Design review of a nanobody against a putative secreted protein from Donghicola

The surface this nanobody covers is made of strands and neighbouring loops, with charged side chains lying among leucines and aromatic rings. It belongs to a putative secreted protein from Donghicola, and the sequence shown may be one domain of that protein. All structures and binding outcomes here are computed estimates, and none has been measured.

Target sequence: MRISSLLYPCLIGLLLGTPAHADEGVVEATKTTRKGMGWRVEVTVRHPDSGWDHYINYWIVETHAGDEIARRKLLHPHVNEQPFTRSLTSLTVPDGVHKVYIRLHCKRDGLSKTRYMVKLKK

Starting nanobody: QVQLQESGGGLVQAGGSLRLSCAAAGRISDIDEVGWFRQAPGKEREFVGTMEWSSGRTYYADSVKGRFIISRDNAKNTVYLQMNSLKPEDTAVYYCAANGLGPSSGNNYGYWGQGTQVTVSS

The two are predicted to dock like this:
Amino acid sequence: MRISSLLYPCLIGLLLGTPAHADEGVVEATKTTRKGMGWRVEVTVRHPDSGWDHYINYWIVETHAGDEIARRKLLHPHVNEQPFTRSLTSLTVPDGVHKVYIRLHCKRDGLSKTRYMVKLKK
Amino acid sequence: QVQLQESGGGLVQAGGSLRLSCAAAGRISDIDEVGWFRQAPGKEREFVGTMEWSSGRTYYADSVKGRFIISRDNAKNTVYLQMNSLKPEDTAVYYCAANGLGPSSGNNYGYWGQGTQVTVSS
């Protein structure tokens, strides 16, 4: 009759699964500095890099619409240097763009679904 | 494009020193980071150390901290790896690599030298 006892048994598993998503990594900090006609962009990444088969091998900069406008290739696994910070020395953005978005790419797991918004002030 | 060439490898007694050079040619303004890597027979390639080009900031693997020093000579566009207190475990082919950065529209820069052999005899 009145049934309010239906539960979502799958939801418990999903809530606990979030750390195992894994290996997308996390952008822990960003810093931007105006640099001539463009921007220096520093990105601090945490990821459980474990070797050449499993590491963040680049991060990208996208517009809001998802267009990739820059990429920072990472030369090697950072197994013991976590978190780590790397930069694009000069990012050029389309006119009128005040925000860009970082996505991490793991060699094993692909491009992160999470995007990290970066405001371009000044 | 960037071209990299290592030199300075050779045979050295344990406890000795050796300096490797990595000469860079081509579009040097496109370099953001230069690193040193090594590969011993039967092992994965290992990170040794890296230098951010514009800042000179360096990072080292724990296995070489305090023994190896990365430096550069801006007039010669050359990065050095000074290797001190060498151990038989340091025996490997040593590579320099550079991460060339610009807009990532269709380009993913990664430049590697051909390698130079270092052999540390006990």

Numbering is sequential along each chain, with no antibody scheme applied. At the start, the binder's D32 and E33 in CDR1 form salt bridges with the target's R72, and E33 also pairs with R86. Framework residues F37, R45 and F47 cover the target's W52, L75 and H76. This design is the current lead, and each candidate is built from the lead of the moment.

With S104R+G110I in CDR3, the target is predicted to be engaged far better than by the current lead. G110 only grazes the target's K73, whereas isoleucine rests against K73 and L75, plausibly burying the leucine and the nonpolar stem of the lysine. Position 104 makes no lasting contact as either residue, though the pairing leaves the credit uncertain. The binder's D32 trades its salt bridge with R72 for contacts with the target's L88 and T89. Both replacements are carried forward.

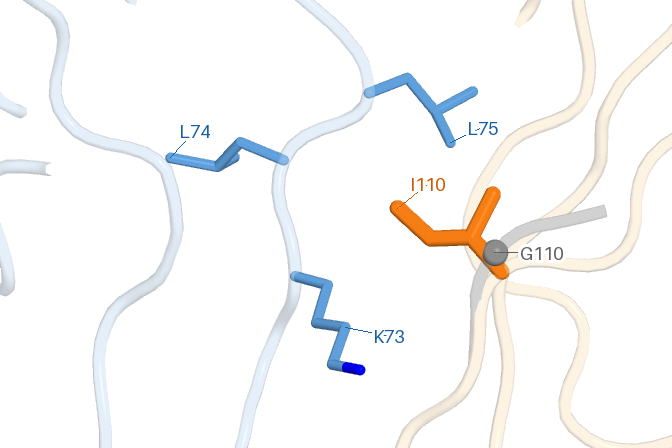
G110I beside the target's K73, L74 and L75, with the old side chain gray, the new one orange and target residues blue. In every panel, a dashed line is a polar contact in that particular model; a bond that most other predictions lack is treated as absent in the text.

The Y59M+A98P candidate is modelled as a much weaker binder. In CDR2, Y59 lies against the target's E81 and R86, while methionine meets H76 instead. In CDR3, proline gives up alanine's faint contact with the target's L75. The whole pose shifts, perhaps because the ring is lost or because proline constrains the base of the loop. The lead stands.

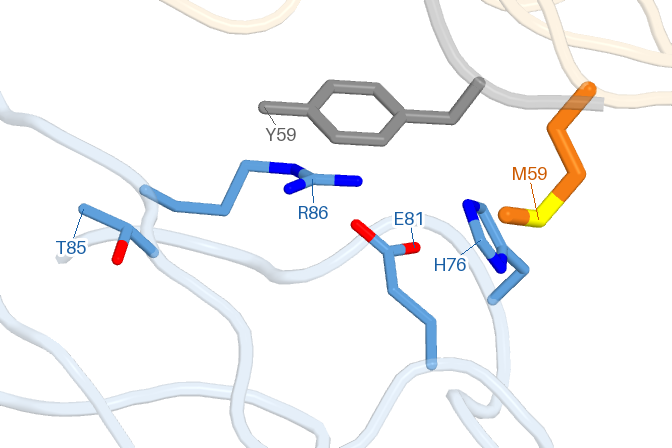
Y59M with the target's H76, E81 and R86.

With E52Q+S54R in CDR2, predicted affinity falls, and neither replacement is kept. The binder's E52 hydrogen bonds to the side chain and backbone of the target's S87, whereas glutamine only leans on R86. S54 hydrogen bonds to the target's R40, and arginine there sets one positive charge beside another. Lost hydrogen bonds and repulsion could both contribute.

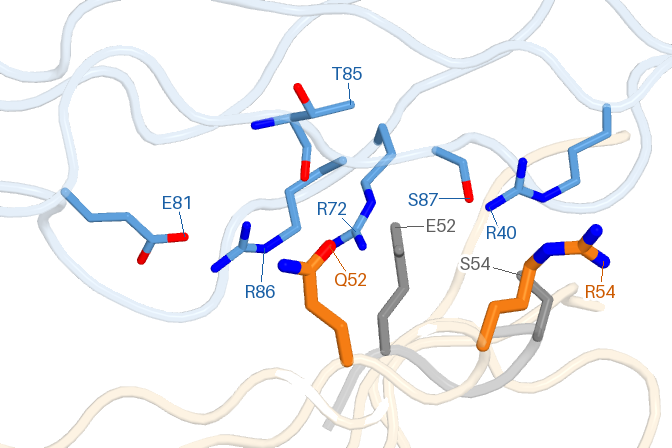
E52Q+S54R near the target's R40, R86 and S87.

With G35N+S54D, the binder's predicted hold loosens sharply, and the lead is unchanged. No reliable pose emerges, so the new contacts are unknown. In the lead, G35 of CDR1 just brushes the target's L75. Aspartate at 54 might be expected to suit the target's R40, but any benefit could be masked by asparagine crowding position 35.

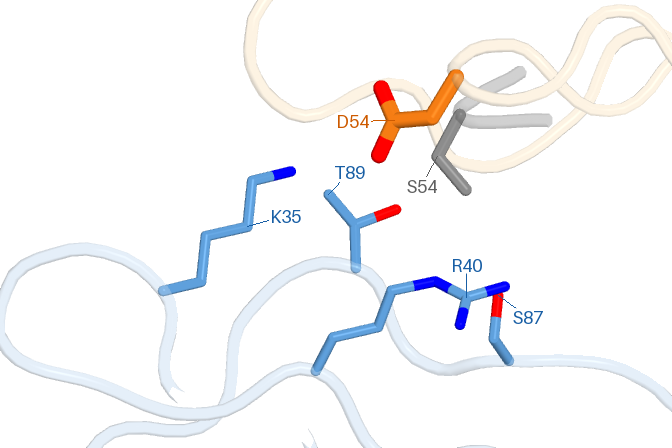
S54D laid onto the earlier design's pose, near the target's K35, R40 and S87.

The next candidate, E33L+L101F, greatly weakens predicted affinity and is dropped. It too lacks a trustworthy pose. The binder's E33 pairs with the target's R72 and R86 and touches L75, while L101 in CDR3 has no regular partner. Leucine at 33 cannot balance the arginines' charge, which makes it the likelier cause.

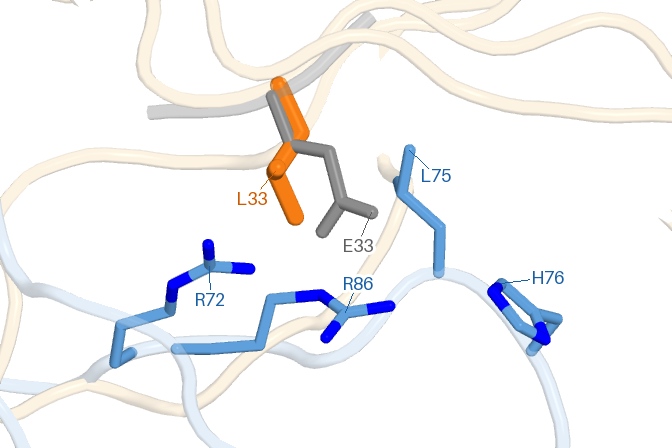
E33L laid onto the earlier design's pose, among the target's R72, L75 and R86.

For D32R+N99S, the prediction is a large setback, with no dependable placement of the binder. In the lead, which stays, D32 touches the target's R72 and L88 and hydrogen bonds to T89. N99 in CDR3 bonds to the backbone of the target's K73 and covers L75. Arginine probably brings the wrong charge near R72, and serine offers less to cover the leucine.

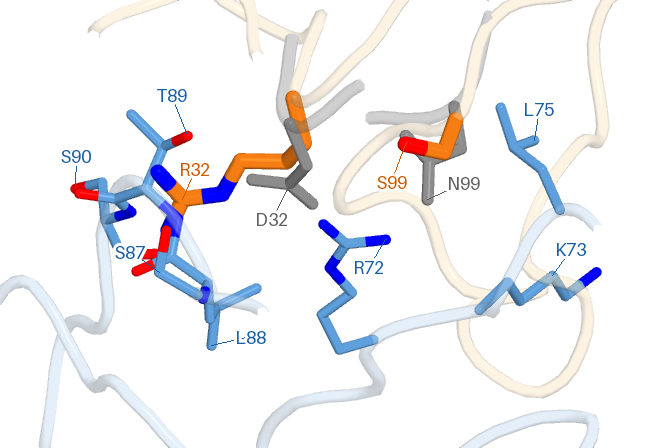
D32R+N99S laid onto the earlier design's pose, near the target's R72, K73, L75 and T89.

With T50Y+S54A in CDR2, the target is expected to be engaged far worse than by the current lead. T50 skims the target's L75, H76 and R86, while tyrosine presses against E81 and R86 and hydrogen bonds to them. Alanine at 54 loses the bond to the target's R40, and CDR1 lets go of T89. The added contacts apparently fail to compensate, and the candidate is set aside.

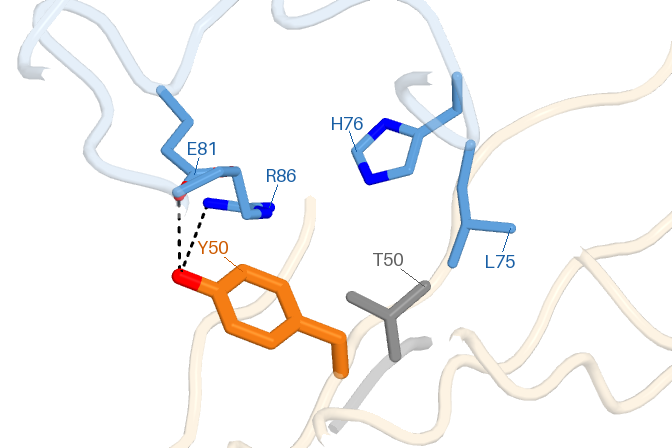
T50Y with the target's L75, H76, E81 and R86.

The N99V+L101W candidate, altered in CDR3, is computed to be the stronger binder and becomes the current lead. Valine gives up asparagine's hydrogen bond to the backbone of the target's K73 but stays against L75, where a compact nonpolar group is a reasonable match. Tryptophan at 101, like leucine, finds no consistent partner at this stage. The contacts do not clearly explain the gain.

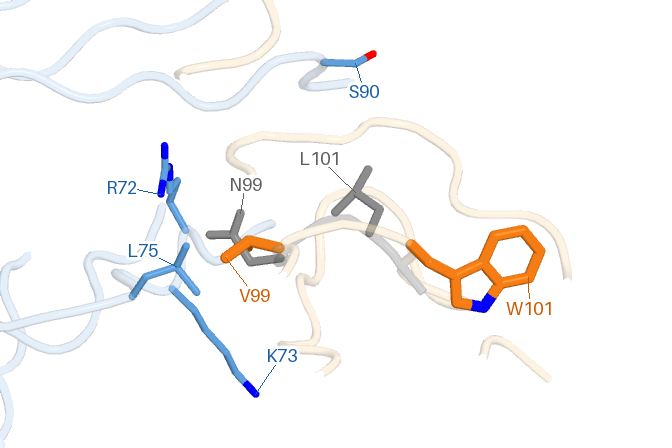
N99V+L101W near the target's R72, K73, L75 and S90.

With G35P+S54G, modelled affinity drops steeply, so the lead remains. Proline touches the target's L75 as lightly as glycine does, and may strain the binder's backbone. Glycine at 54 removes the hydrogen bonds that serine now makes to the target's R40 and S87.

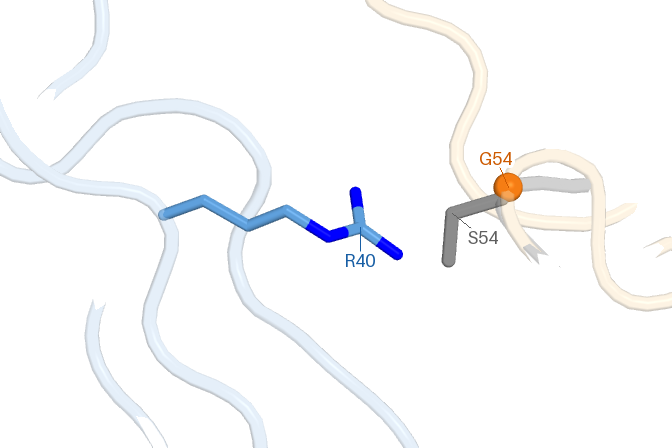
S54G near the target's R40, with the old binder laid onto the new pose.

With E33W+A97L, the predicted hold slackens greatly, no credible pose is found, and the candidate is discarded. Tryptophan removes the charge that E33 offers the target's R72 and R86. A97 in CDR3 sits at the edge of the target's L75, where leucine may not have room. Both candidates that take away the acid at 33 fare badly, though each carries another replacement.

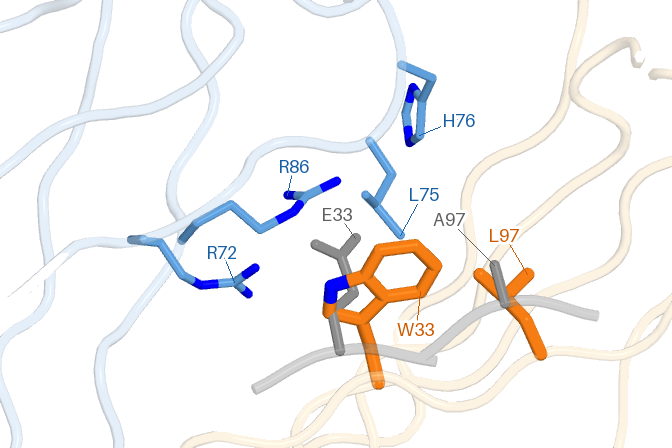
E33W+A97L near the target's R72, L75, H76 and R86.

S54Y+S105M reduces predicted affinity and is not retained. Tyrosine lies along the target's R40 but lacks serine's hydrogen bonds to R40 and S87. Position 105 in CDR3 has no persistent contact before or after. The simplest inference is that position 54 needs a small, well-placed hydroxyl.

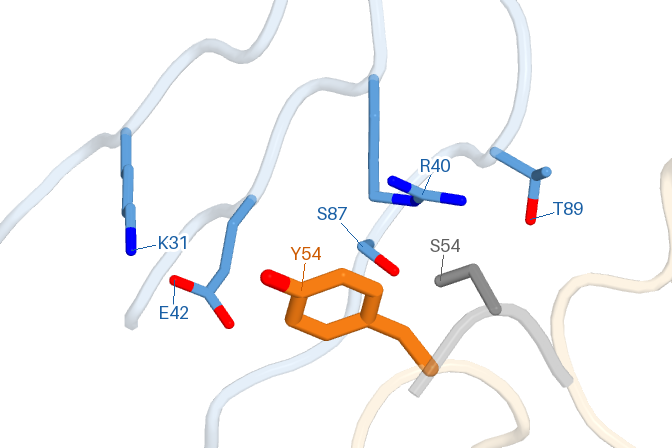
S54Y with the target's R40, S87 and T89.

V99I+G106L amounts to a major predicted setback, leaving the lead in place. Isoleucine extends valine's contact with the target's L75 to K73 and L74. In CDR3, leucine at 106 loses glycine's light touch on the target's I69 and A70. The binder's N108 and R45 also lose hydrogen bonds to the backbone of the target's K73 and W52, respectively. Extra bulk at either position may keep the loop from seating.

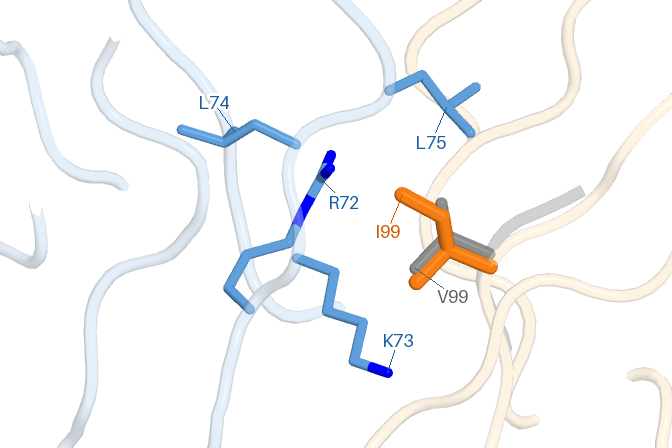
V99I against the target's K73, L74 and L75.

With V99Y+I110G, the model has the target engaged far worse than by the current lead, which is kept. Tyrosine reaches the target's K73 as well as L75, but glycine at 110 abandons both, and the pose moves. A large ring at 99 does not appear to stand in for the isoleucine.

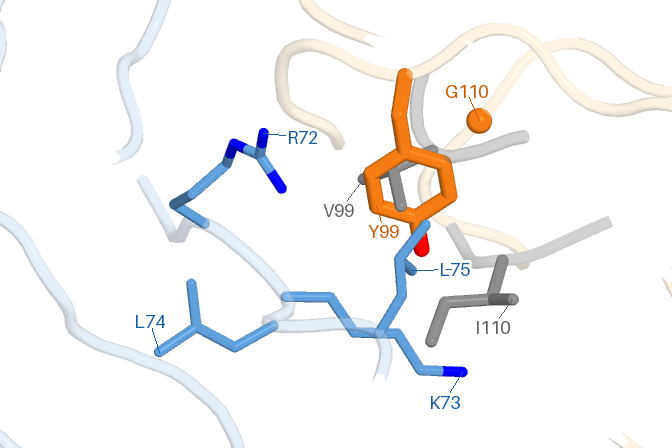
V99Y+I110G with the target's K73, L74 and L75.

The V34Y+G35F candidate, altered in CDR1, is predicted to bind much more weakly and goes no further. Both original residues lightly touch the target's L75. Tyrosine loses that contact and phenylalanine builds on it, but the binder's E33 comes off L75 and its F37 comes off the target's H76. The new rings seem to displace their neighbours.

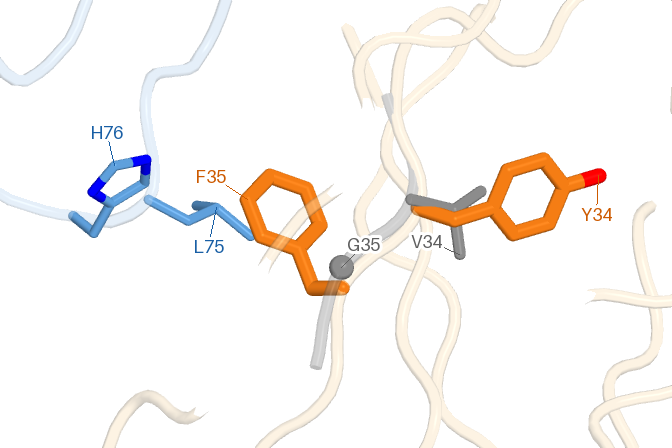
V34Y+G35F beside the target's L75 and H76.

With Y59R+N107Y, predicted affinity rises, and both replacements are kept. Arginine in CDR2 gives up tyrosine's contact with the target's R86 but adds a salt bridge to E81. In CDR3, N107 only skirts the target's E68, A70 and R71. Tyrosine spreads over I69, A70 and R71 and hydrogen bonds to E68 and the A70 backbone, using both ring and polar groups. Either replacement could drive the gain. The binder's D32 returns to its salt bridge with R72, and CDR1 releases the target's T89, so that contact appears dispensable.

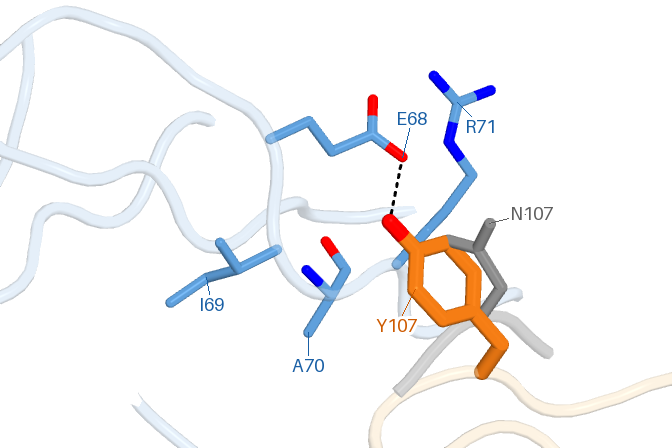
N107Y against the target's E68, I69, A70 and R71.

This candidate is the best overall. It carries Y59R+N99V+L101W+S104R+N107Y+G110I and is predicted to bind far better than the starting design, with a confidently modelled interface.

Final nanobody: QVQLQESGGGLVQAGGSLRLSCAAAGRISDIDEVGWFRQAPGKEREFVGTMEWSSGRTRYADSVKGRFIISRDNAKNTVYLQMNSLKPEDTAVYYCAAVGWGPRSGYNYIYWGQGTQVTVSS

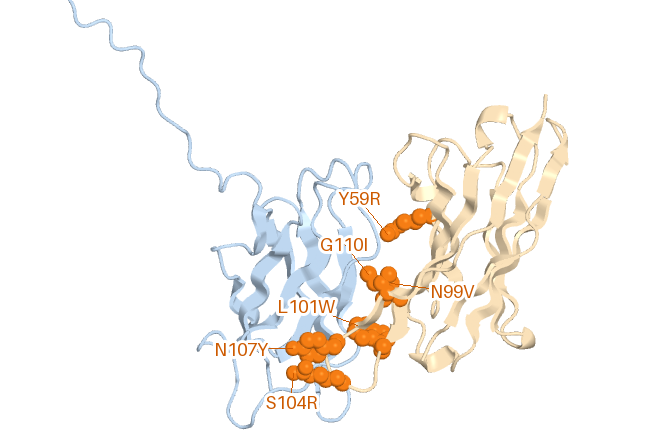
The final complex, with the target pale blue, the binder pale orange and side chains that differ from the start as orange spheres.

The predictions favor nonpolar cover for the target's L75, supplied by the binder's A97, V99 and I110, with framework F37, F47 and W112 extending it over the target's W52 and H76. They favor complementary charges: acids at binder positions 32 and 33 for the target's R72 and R86, and arginine at 59 for its E81. In CDR3, Y107 suits the target's E68 to R71 stretch, and W101 ends up against its R72 and S87 to T89. The binder's S105, G106 and N108 add hydrogen bonds to the target's backbone.

The predictions also favor keeping binder position 35 as glycine and 54 as serine, since every candidate altering either loses ground. They disfavor positive charge facing the target's arginines, loss of the acid at 33, and added bulk crowded around the target's L75. Because replacements always come in pairs, each of these single-position preferences remains an inference.